# Mutational analysis of a minibinder against a DUF1508 domain-containing protein

The target was a DUF1508 domain-containing protein from Alphaproteobacteria.

Target sequence: MKHRDIEYTLVQGVGRHIWKWSVVLDGSPSATGQTMTKAEAVSEAERAIDRALALKKIRLVSPKAEGSGKGTS

Starting binder sequence: SLKKKMLKIMSSKEFKKFSPSEQSIILSVYFNLYEDVQDGMSAKELRKAFRRYLKSIEDDTSKKARKFLRKLAIKLIKENQ

Predicted starting complex, target first:
Amino acid sequence: MKHRDIEYTLVQGVGRHIWKWSVVLDGSPSATGQTMTKAEAVSEAERAIDRALALKKIRLVSPKAEGSGKGTS
Amino acid sequence: SLKKKMLKIMSSKEFKKFSPSEQSIILSVYFNLYEDVQDGMSAKELRKAFRRYLKSIEDDTSKKARKFLRKLAIKLIKENQ
């Protein structure tokens, strides 16, 4: 699965309803986590990618098409 | 030891033939099974867990990638009996 050209992977854990996510940079897992639902794992993985890109000062790409992040009314 | 095992996987000729996406998935599944070993799961429990992991990724991987993972899993489980 990809977000902003960065690969991430989900697997379902054993013995519990656990979803494990990992973000791979340079051929190794650089950020990982666990959640109770697949949707939460996707959201956390995407946020981890956004943080990694922001730390590299690549915030020039705005996801404005997703729309609702900052409404002024 | 996890880093040594993952570096050995990454250097293999068979691994290098997989796409970048499949390579990421292979390493992720191996990592998760390795953690289950460290948590003290029995060989039977590890095989059950591995089947579940393969099912989680079956739509995103080739049969060759899953076969390669089976070889890795068998070796990992045997080494930790």

All structures and outcomes described here were predicted computationally, not measured by experiment.

## 1. I25S

The I25S mutant ranked far lower than the starting design, which remained the reference. Binder Ile25, in helix 3, had rested against Thr9 on a target strand, whereas the serine mutant could not be placed reliably on the target. A small polar side chain probably could not replace this nonpolar packing.

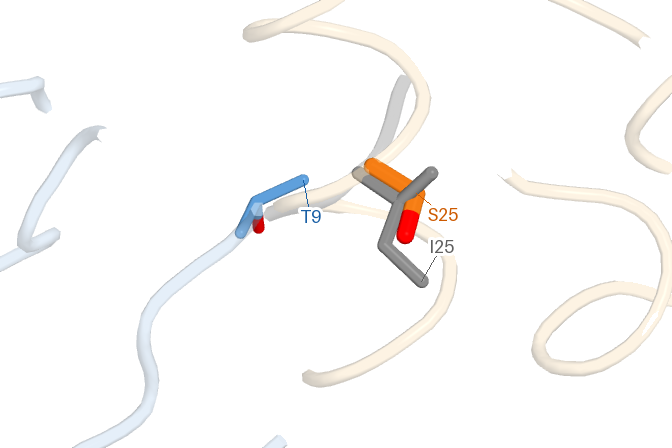
I25S overlaid on the earlier design's pose near target Thr9, with the old side chain in gray, the new one in orange and target residues in blue. Only one of the repeated predictions is pictured each time, with dashes for its possible hydrogen bonds; a bond that most other predictions lack is treated as absent in the text.

## 2. S24A

S24A was favored by the calculation and became the reference. In helix 3, both serine and alanine lay against target Glu7, so the contacts did not explain the gain. Alanine's greater helix propensity may have contributed.

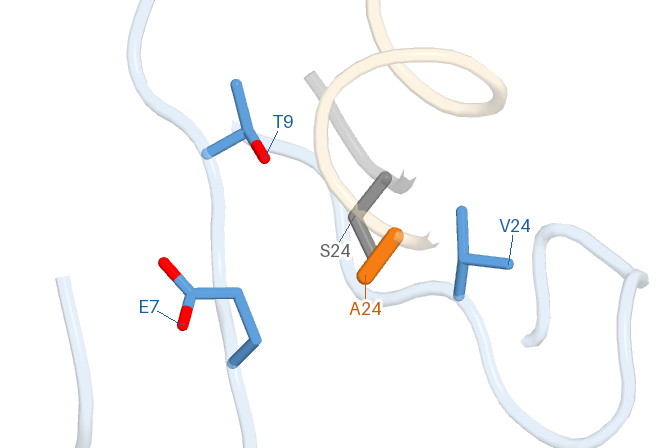
S24A with target Glu7, Thr9 and Val24.

## 3. N32F and A49Q

Together, N32F and A49Q ranked far higher, and both were carried forward. In helix 3, Asn32 had only grazed target Val11, Lys20 and Ser22, whereas phenylalanine packed against all three and Trp21. In helix 4, Ala49 had lacked a stable contact, but glutamine met target Gly13 and hydrogen-bonded to the Val14 backbone. Better coverage of the strands and anchoring of the loop were both plausible causes, although their shares could not be separated.

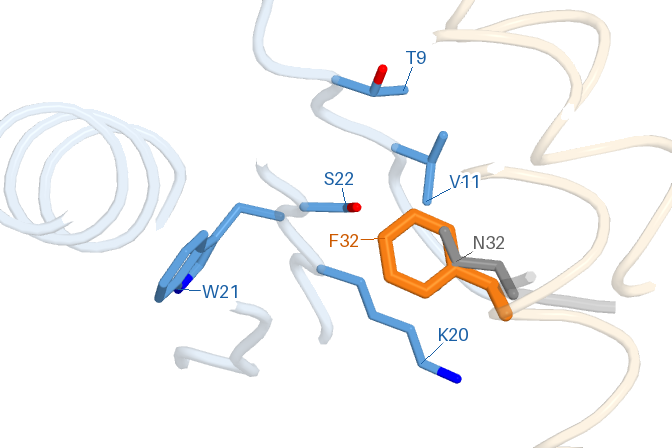
N32F with target Thr9, Val11, Lys20, Trp21 and Ser22.

## 4. F31Y and K48R

The mutant carrying F31Y and K48R ranked level with the reference and was not retained. Tyrosine preserved the helix 3 contacts with target Pro29 and Thr32, and arginine preserved the helix 4 contact with target Val14. Both mutations conserved side-chain character, consistent with the unchanged rank.

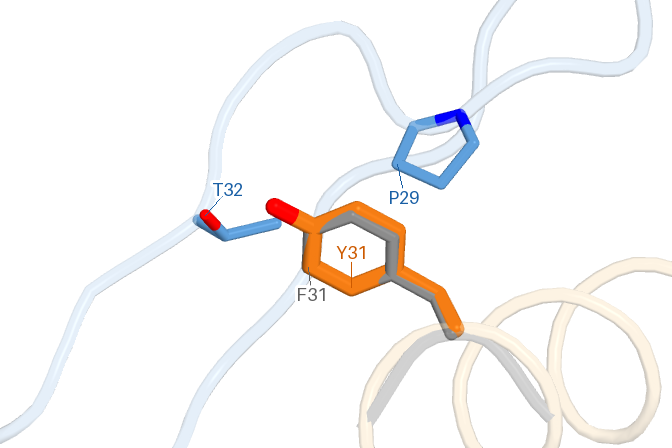
F31Y with target Pro29 and Thr32.

## 5. F32M and K48S

The calculation disfavored F32M combined with K48S, leaving the reference in place. Methionine reached the same four target residues as Phe32, while Ser48 only brushed target Val14. Binder Ser28 also lost its hydrogen bond to target Thr9, although new contacts formed elsewhere. A flexible chain may have covered the strands less effectively than a flat ring, but neither mutation was isolated.

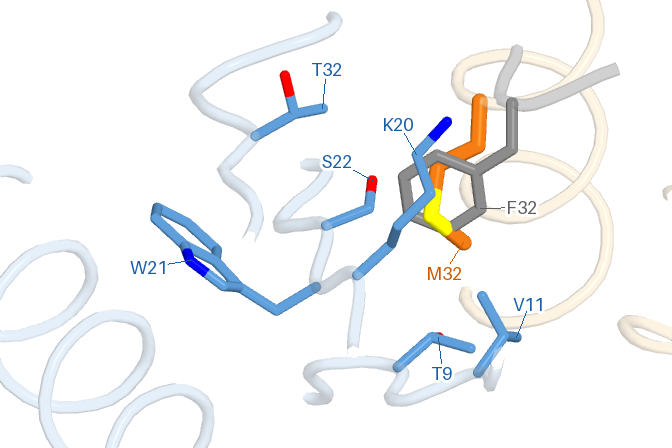
F32M with target Thr9, Val11, Lys20, Trp21, Ser22 and Thr32.

## 6. D36E

D36E ranked lower and was discarded. Both acidic side chains formed a salt bridge from helix 3 to target Lys20. With glutamate, however, binder Tyr53 lost its hydrogen bond to that lysine, and binder Arg52 lost contact with target Gly13. The extra methylene may have shifted the lysine and disturbed its surroundings.

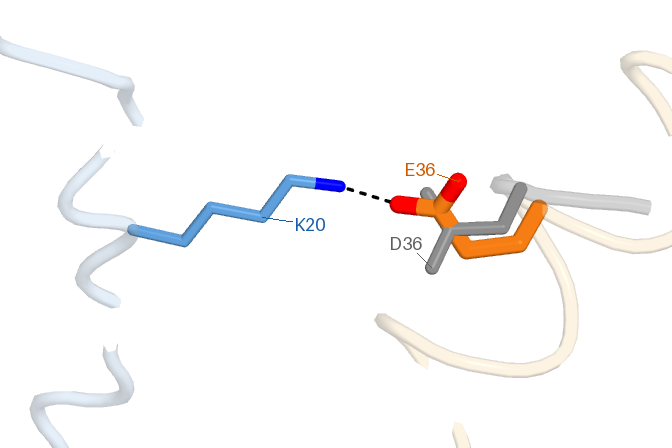
D36E with target Lys20.

## 7. Y53Q

The Y53Q mutant ranked below the reference and was set aside. From helix 4, Tyr53 had packed against target Val11 and Gln12 and hydrogen-bonded to Lys20. Glutamine kept only the Val11 contact, suggesting that a polar group without the ring's reach and surface was insufficient.

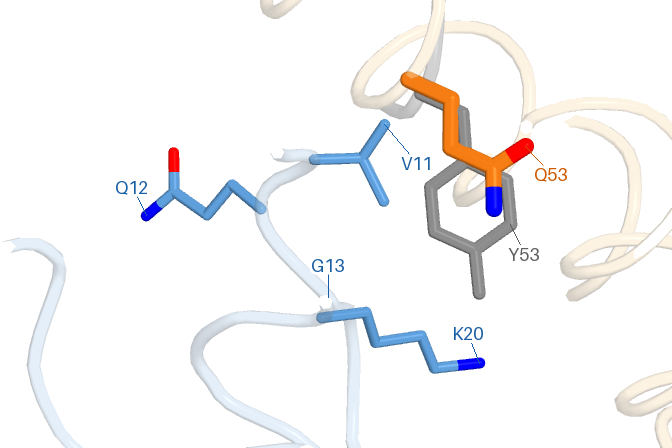
Y53Q with target Val11, Gln12, Gly13 and Lys20.

## 8. M6L

M6L left the ranking essentially unchanged, and methionine was kept. Met6, in helix 1, had rested on target Pro29, which leucine contacted only lightly. Binder Ala24 meanwhile gained a contact with target Val24. Close packing at position 6 appeared to be dispensable.

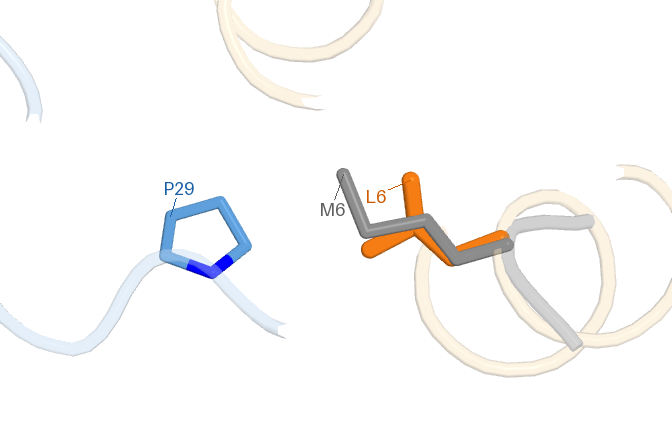
M6L with target Pro29.

## 9. Y53I

Y53I was strongly disfavored and was not adopted. Like glutamine, isoleucine contacted target Val11 but lost Gln12 and the hydrogen bond to Lys20. Binder Ser28, Lys48 and Gln49 also each lost an interaction. Hydrophobicity alone thus seemed unable to replace tyrosine's combination of a ring and a distant hydroxyl.

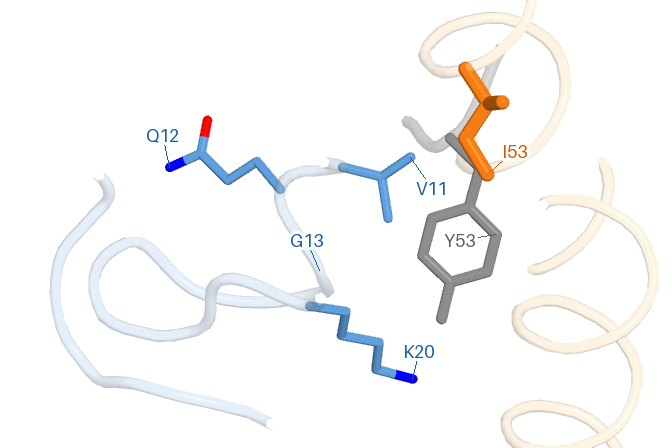
Y53I with target Val11, Gln12, Gly13 and Lys20.

## 10. I57R and D60W

With I57R and D60W, the design ranked far lower, so the reference stood. In helix 4, Ile57 had lightly contacted target Thr9 and Val11; arginine packed against Val11 and hydrogen-bonded to the Leu10 backbone. In a binder loop, Asp60 had grazed target Met1, while tryptophan found no stable partner. The contacts did not account for so large a drop, which could not be assigned to either mutation.

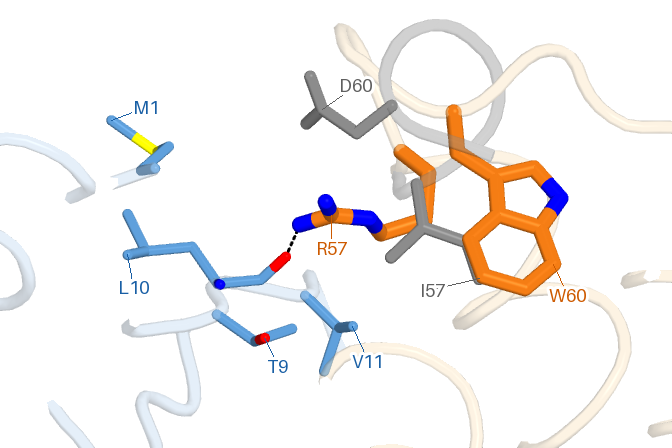
I57R and D60W with target Met1, Thr9, Leu10 and Val11.

## 11. F31H

The calculation was indifferent to F31H, and Phe31 was retained. Histidine still lay against target Pro29 and Thr32. Nearby contacts were redistributed, with binder Met10 and Leu27 leaving target Gly27 and Leu27 meeting target Pro29. A smaller, more polar ring apparently sufficed here.

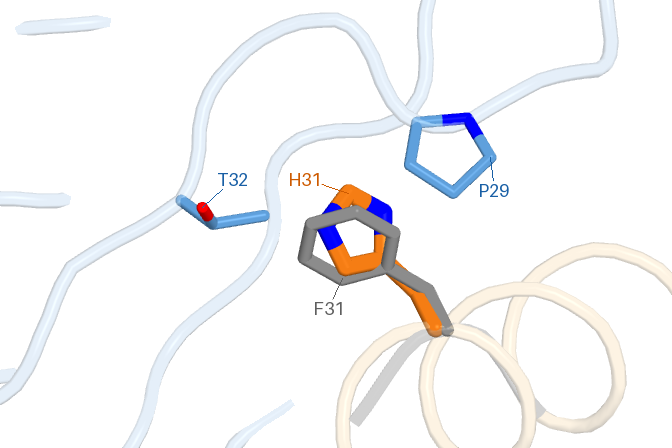
F31H with target Pro29 and Thr32.

## 12. I25V and D36E

The I25V and D36E double mutant ranked lower and was dropped. Valine made the same light contacts with target Glu7 and Thr9 as Ile25 did in this reference. Glu36 kept the salt bridge to target Lys20, and binder Arg52 again lost target Gly13. Because D36E alone had been disfavored, it could have accounted for the decline.

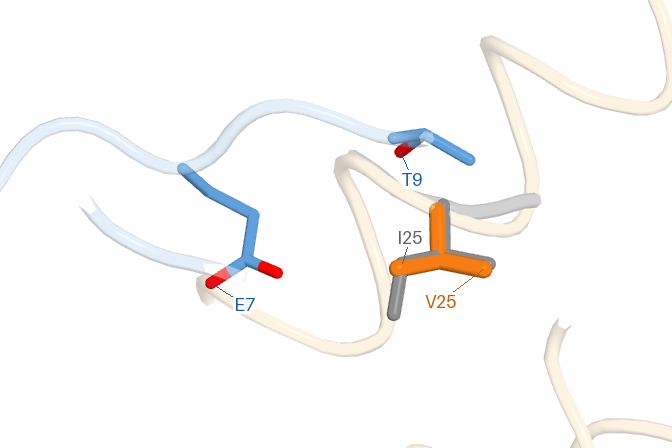
I25V with target Glu7 and Thr9.

## 13. S21H and A24F

Combining S21H and A24F in helix 3 lowered the rank sharply, and neither was kept. His21 preserved the hydrogen bond to target Glu7 and added packing there. Phe24 extended beyond Glu7 to target Tyr8, Thr9, Val23 and Val24. However, binder Met6 lost target Pro29, and binder Met10 and Leu27 lost target Gly27. The added bulk may have pushed that side of the binder away.

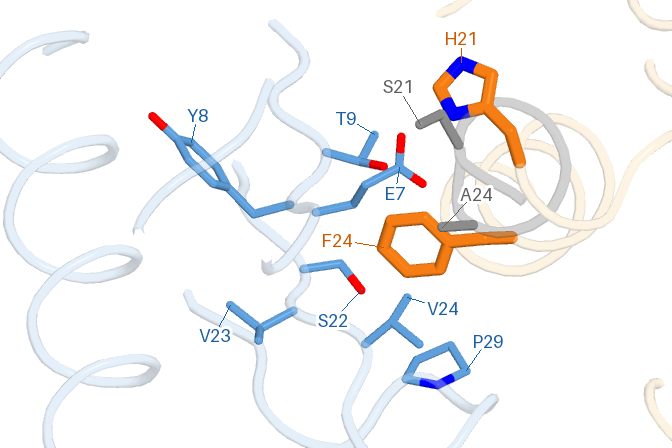
A24F and S21H with target Glu7, Tyr8, Thr9, Ser22, Val23, Val24 and Pro29.

## 14. Q49R

Q49R was disfavored, so Gln49 stayed. Arginine packed against target Val14 but gave up the backbone hydrogen bond and the Gly13 contact, while bringing a positive charge close to target Lys20. Binder Lys48, Arg52 and Tyr53 also lost contacts along target residues 12 to 14. Repulsion and the missing hydrogen bond probably loosened this region.

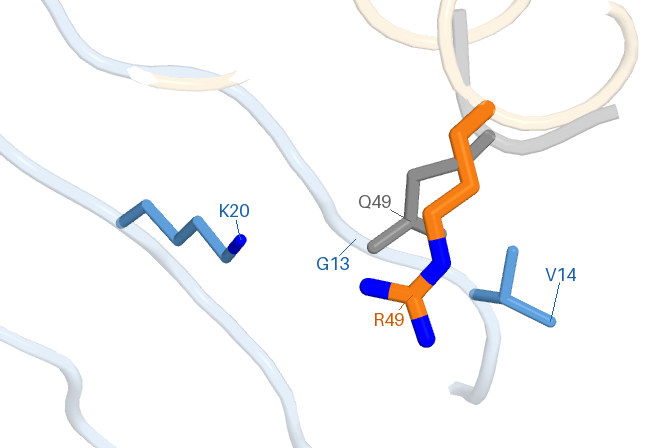
Q49R with target Gly13, Val14 and Lys20.

## 15. S28A and Y53W

The mutant with S28A and Y53W ranked far below the reference and was rejected. No reliable bound arrangement was obtained. Alanine removed the helix 3 hydroxyl that had hydrogen-bonded to target Thr9 and Ser22, while tryptophan replaced the tyrosine bonded to target Lys20 with a larger ring system. Either change, or both, could have been responsible.

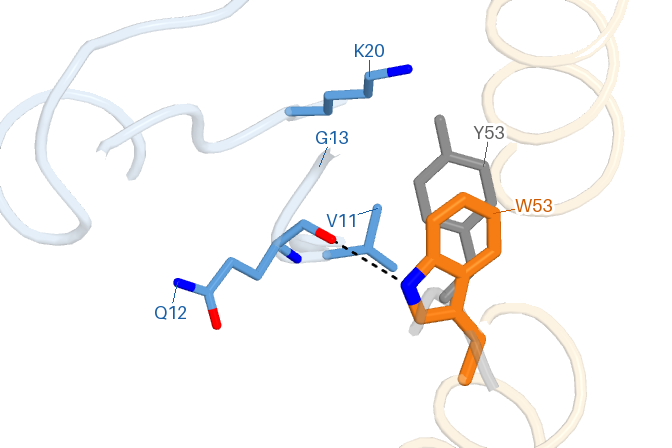
Y53W with target Val11, Gln12, Gly13 and Lys20.

## 16. L27D

L27D ranked lower and was not carried forward. In helix 3, Leu27 had packed against Gly27 in a target loop, whereas aspartate made only marginal contact with target Gly27 and Pro29. These residues offered no complementary charge, and the short acidic side chain probably covered them poorly.

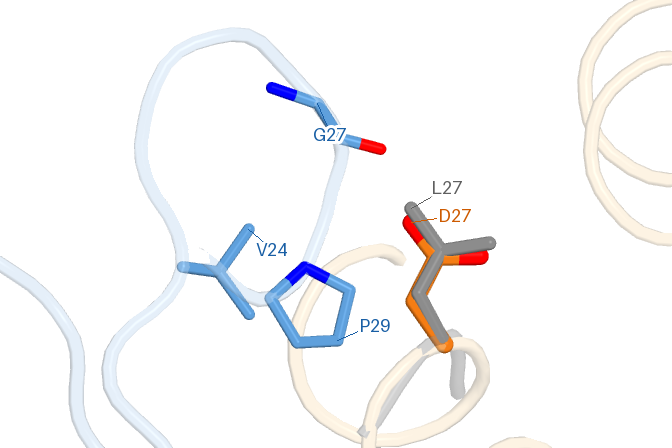
L27D with target Val24, Gly27 and Pro29.

## 17. M6F and F31Y

M6F paired with F31Y ranked about the same as the reference, which was kept. Phe6 contacted target Ser28 as well as Pro29, and Tyr31 maintained the contacts with target Pro29 and Thr32. Binder Lys48 lost target Val14. The wider contact from helix 1 brought no evident net benefit.

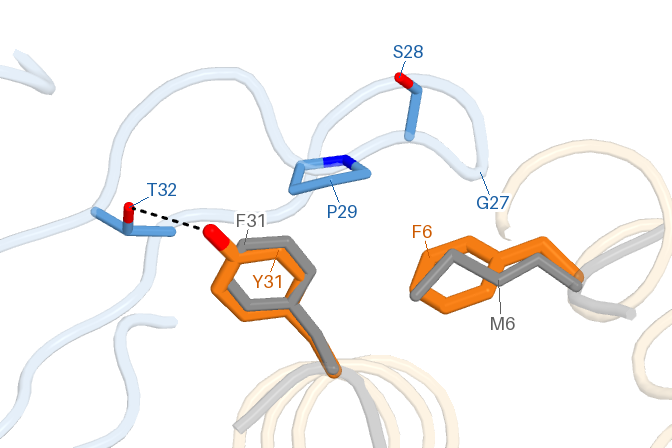
F31Y and M6F with target Gly27, Ser28, Pro29 and Thr32.

## 18. K48A

K48A was neither favored nor disfavored, and lysine was retained. Alanine kept only a trace of the packing against target Val14, suggesting that this contact contributed little. By inference, F32M was the likelier cause of the decline seen when it was paired with K48S.

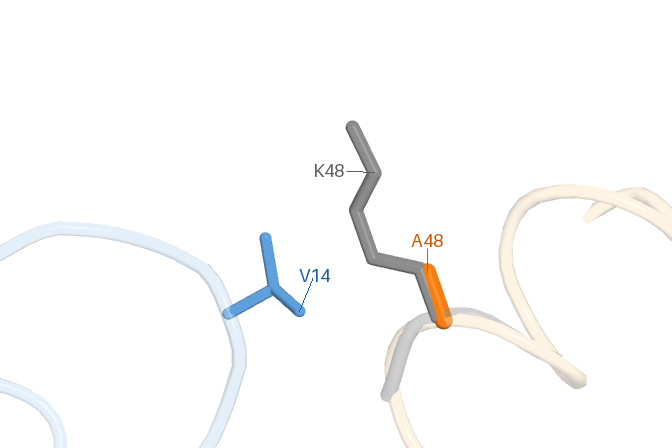
K48A with target Val14.

## 19. D60E

The D60E mutant ranked higher and became the reference. Whereas Asp60 had only brushed target Met1, glutamate packed against it and hydrogen-bonded to its backbone. The longer reach from the binder loop apparently outweighed any repulsion from nearby target Glu7.

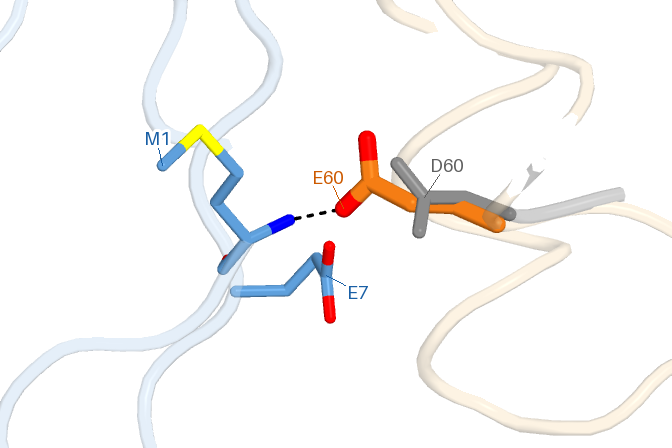
D60E with target Met1 and Glu7.

## Final design and target preferences

The best design carried S24A, N32F, A49Q and D60E. It ranked far higher than the starting design, and its interface was predicted with confidence.

Final binder sequence: SLKKKMLKIMSSKEFKKFSPSEQAIILSVYFFLYEDVQDGMSAKELRKQFRRYLKSIEDETSKKARKFLRKLAIKLIKENQ

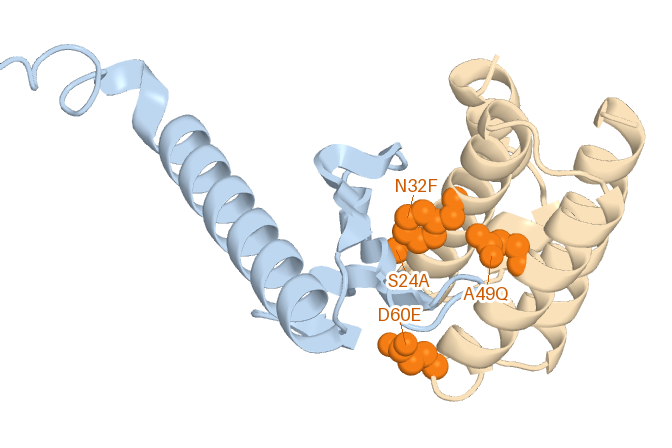
The final complex, with the target in pale blue, the binder in pale orange and the side chains that differ from the start as orange spheres.

The predictions favored an interface carried by binder helices 3 and 4, with a network centered on target Val11 and Lys20. This comprised an aromatic ring at binder position 32, the short acidic Asp36, and Tyr53, which supplied both packing and a hydrogen bond. At the adjacent target loop, the neutral amide of Gln49 was preferred for bonding to the Val14 backbone.

Near target Glu7 and Thr9, the calculations favored a small alanine at binder position 24 and a nonpolar side chain at 25. Binder Ser21 and Ser28 supplied hydrogen bonds, although neither was tested alone. Leucine at 27 suited target Gly27, and glutamate at 60 reached target Met1. Binder position 6 tolerated other hydrophobic residues, 31 other rings, and 48 both long and short side chains.

The predictions argued against serine at binder position 25, aspartate at 27, a longer acid at 36, a positive charge at 49 and replacement of Tyr53. Added bulk at 21 and 24 together, and the pairing of Arg57 with Trp60, were also disfavored despite the new contacts they created.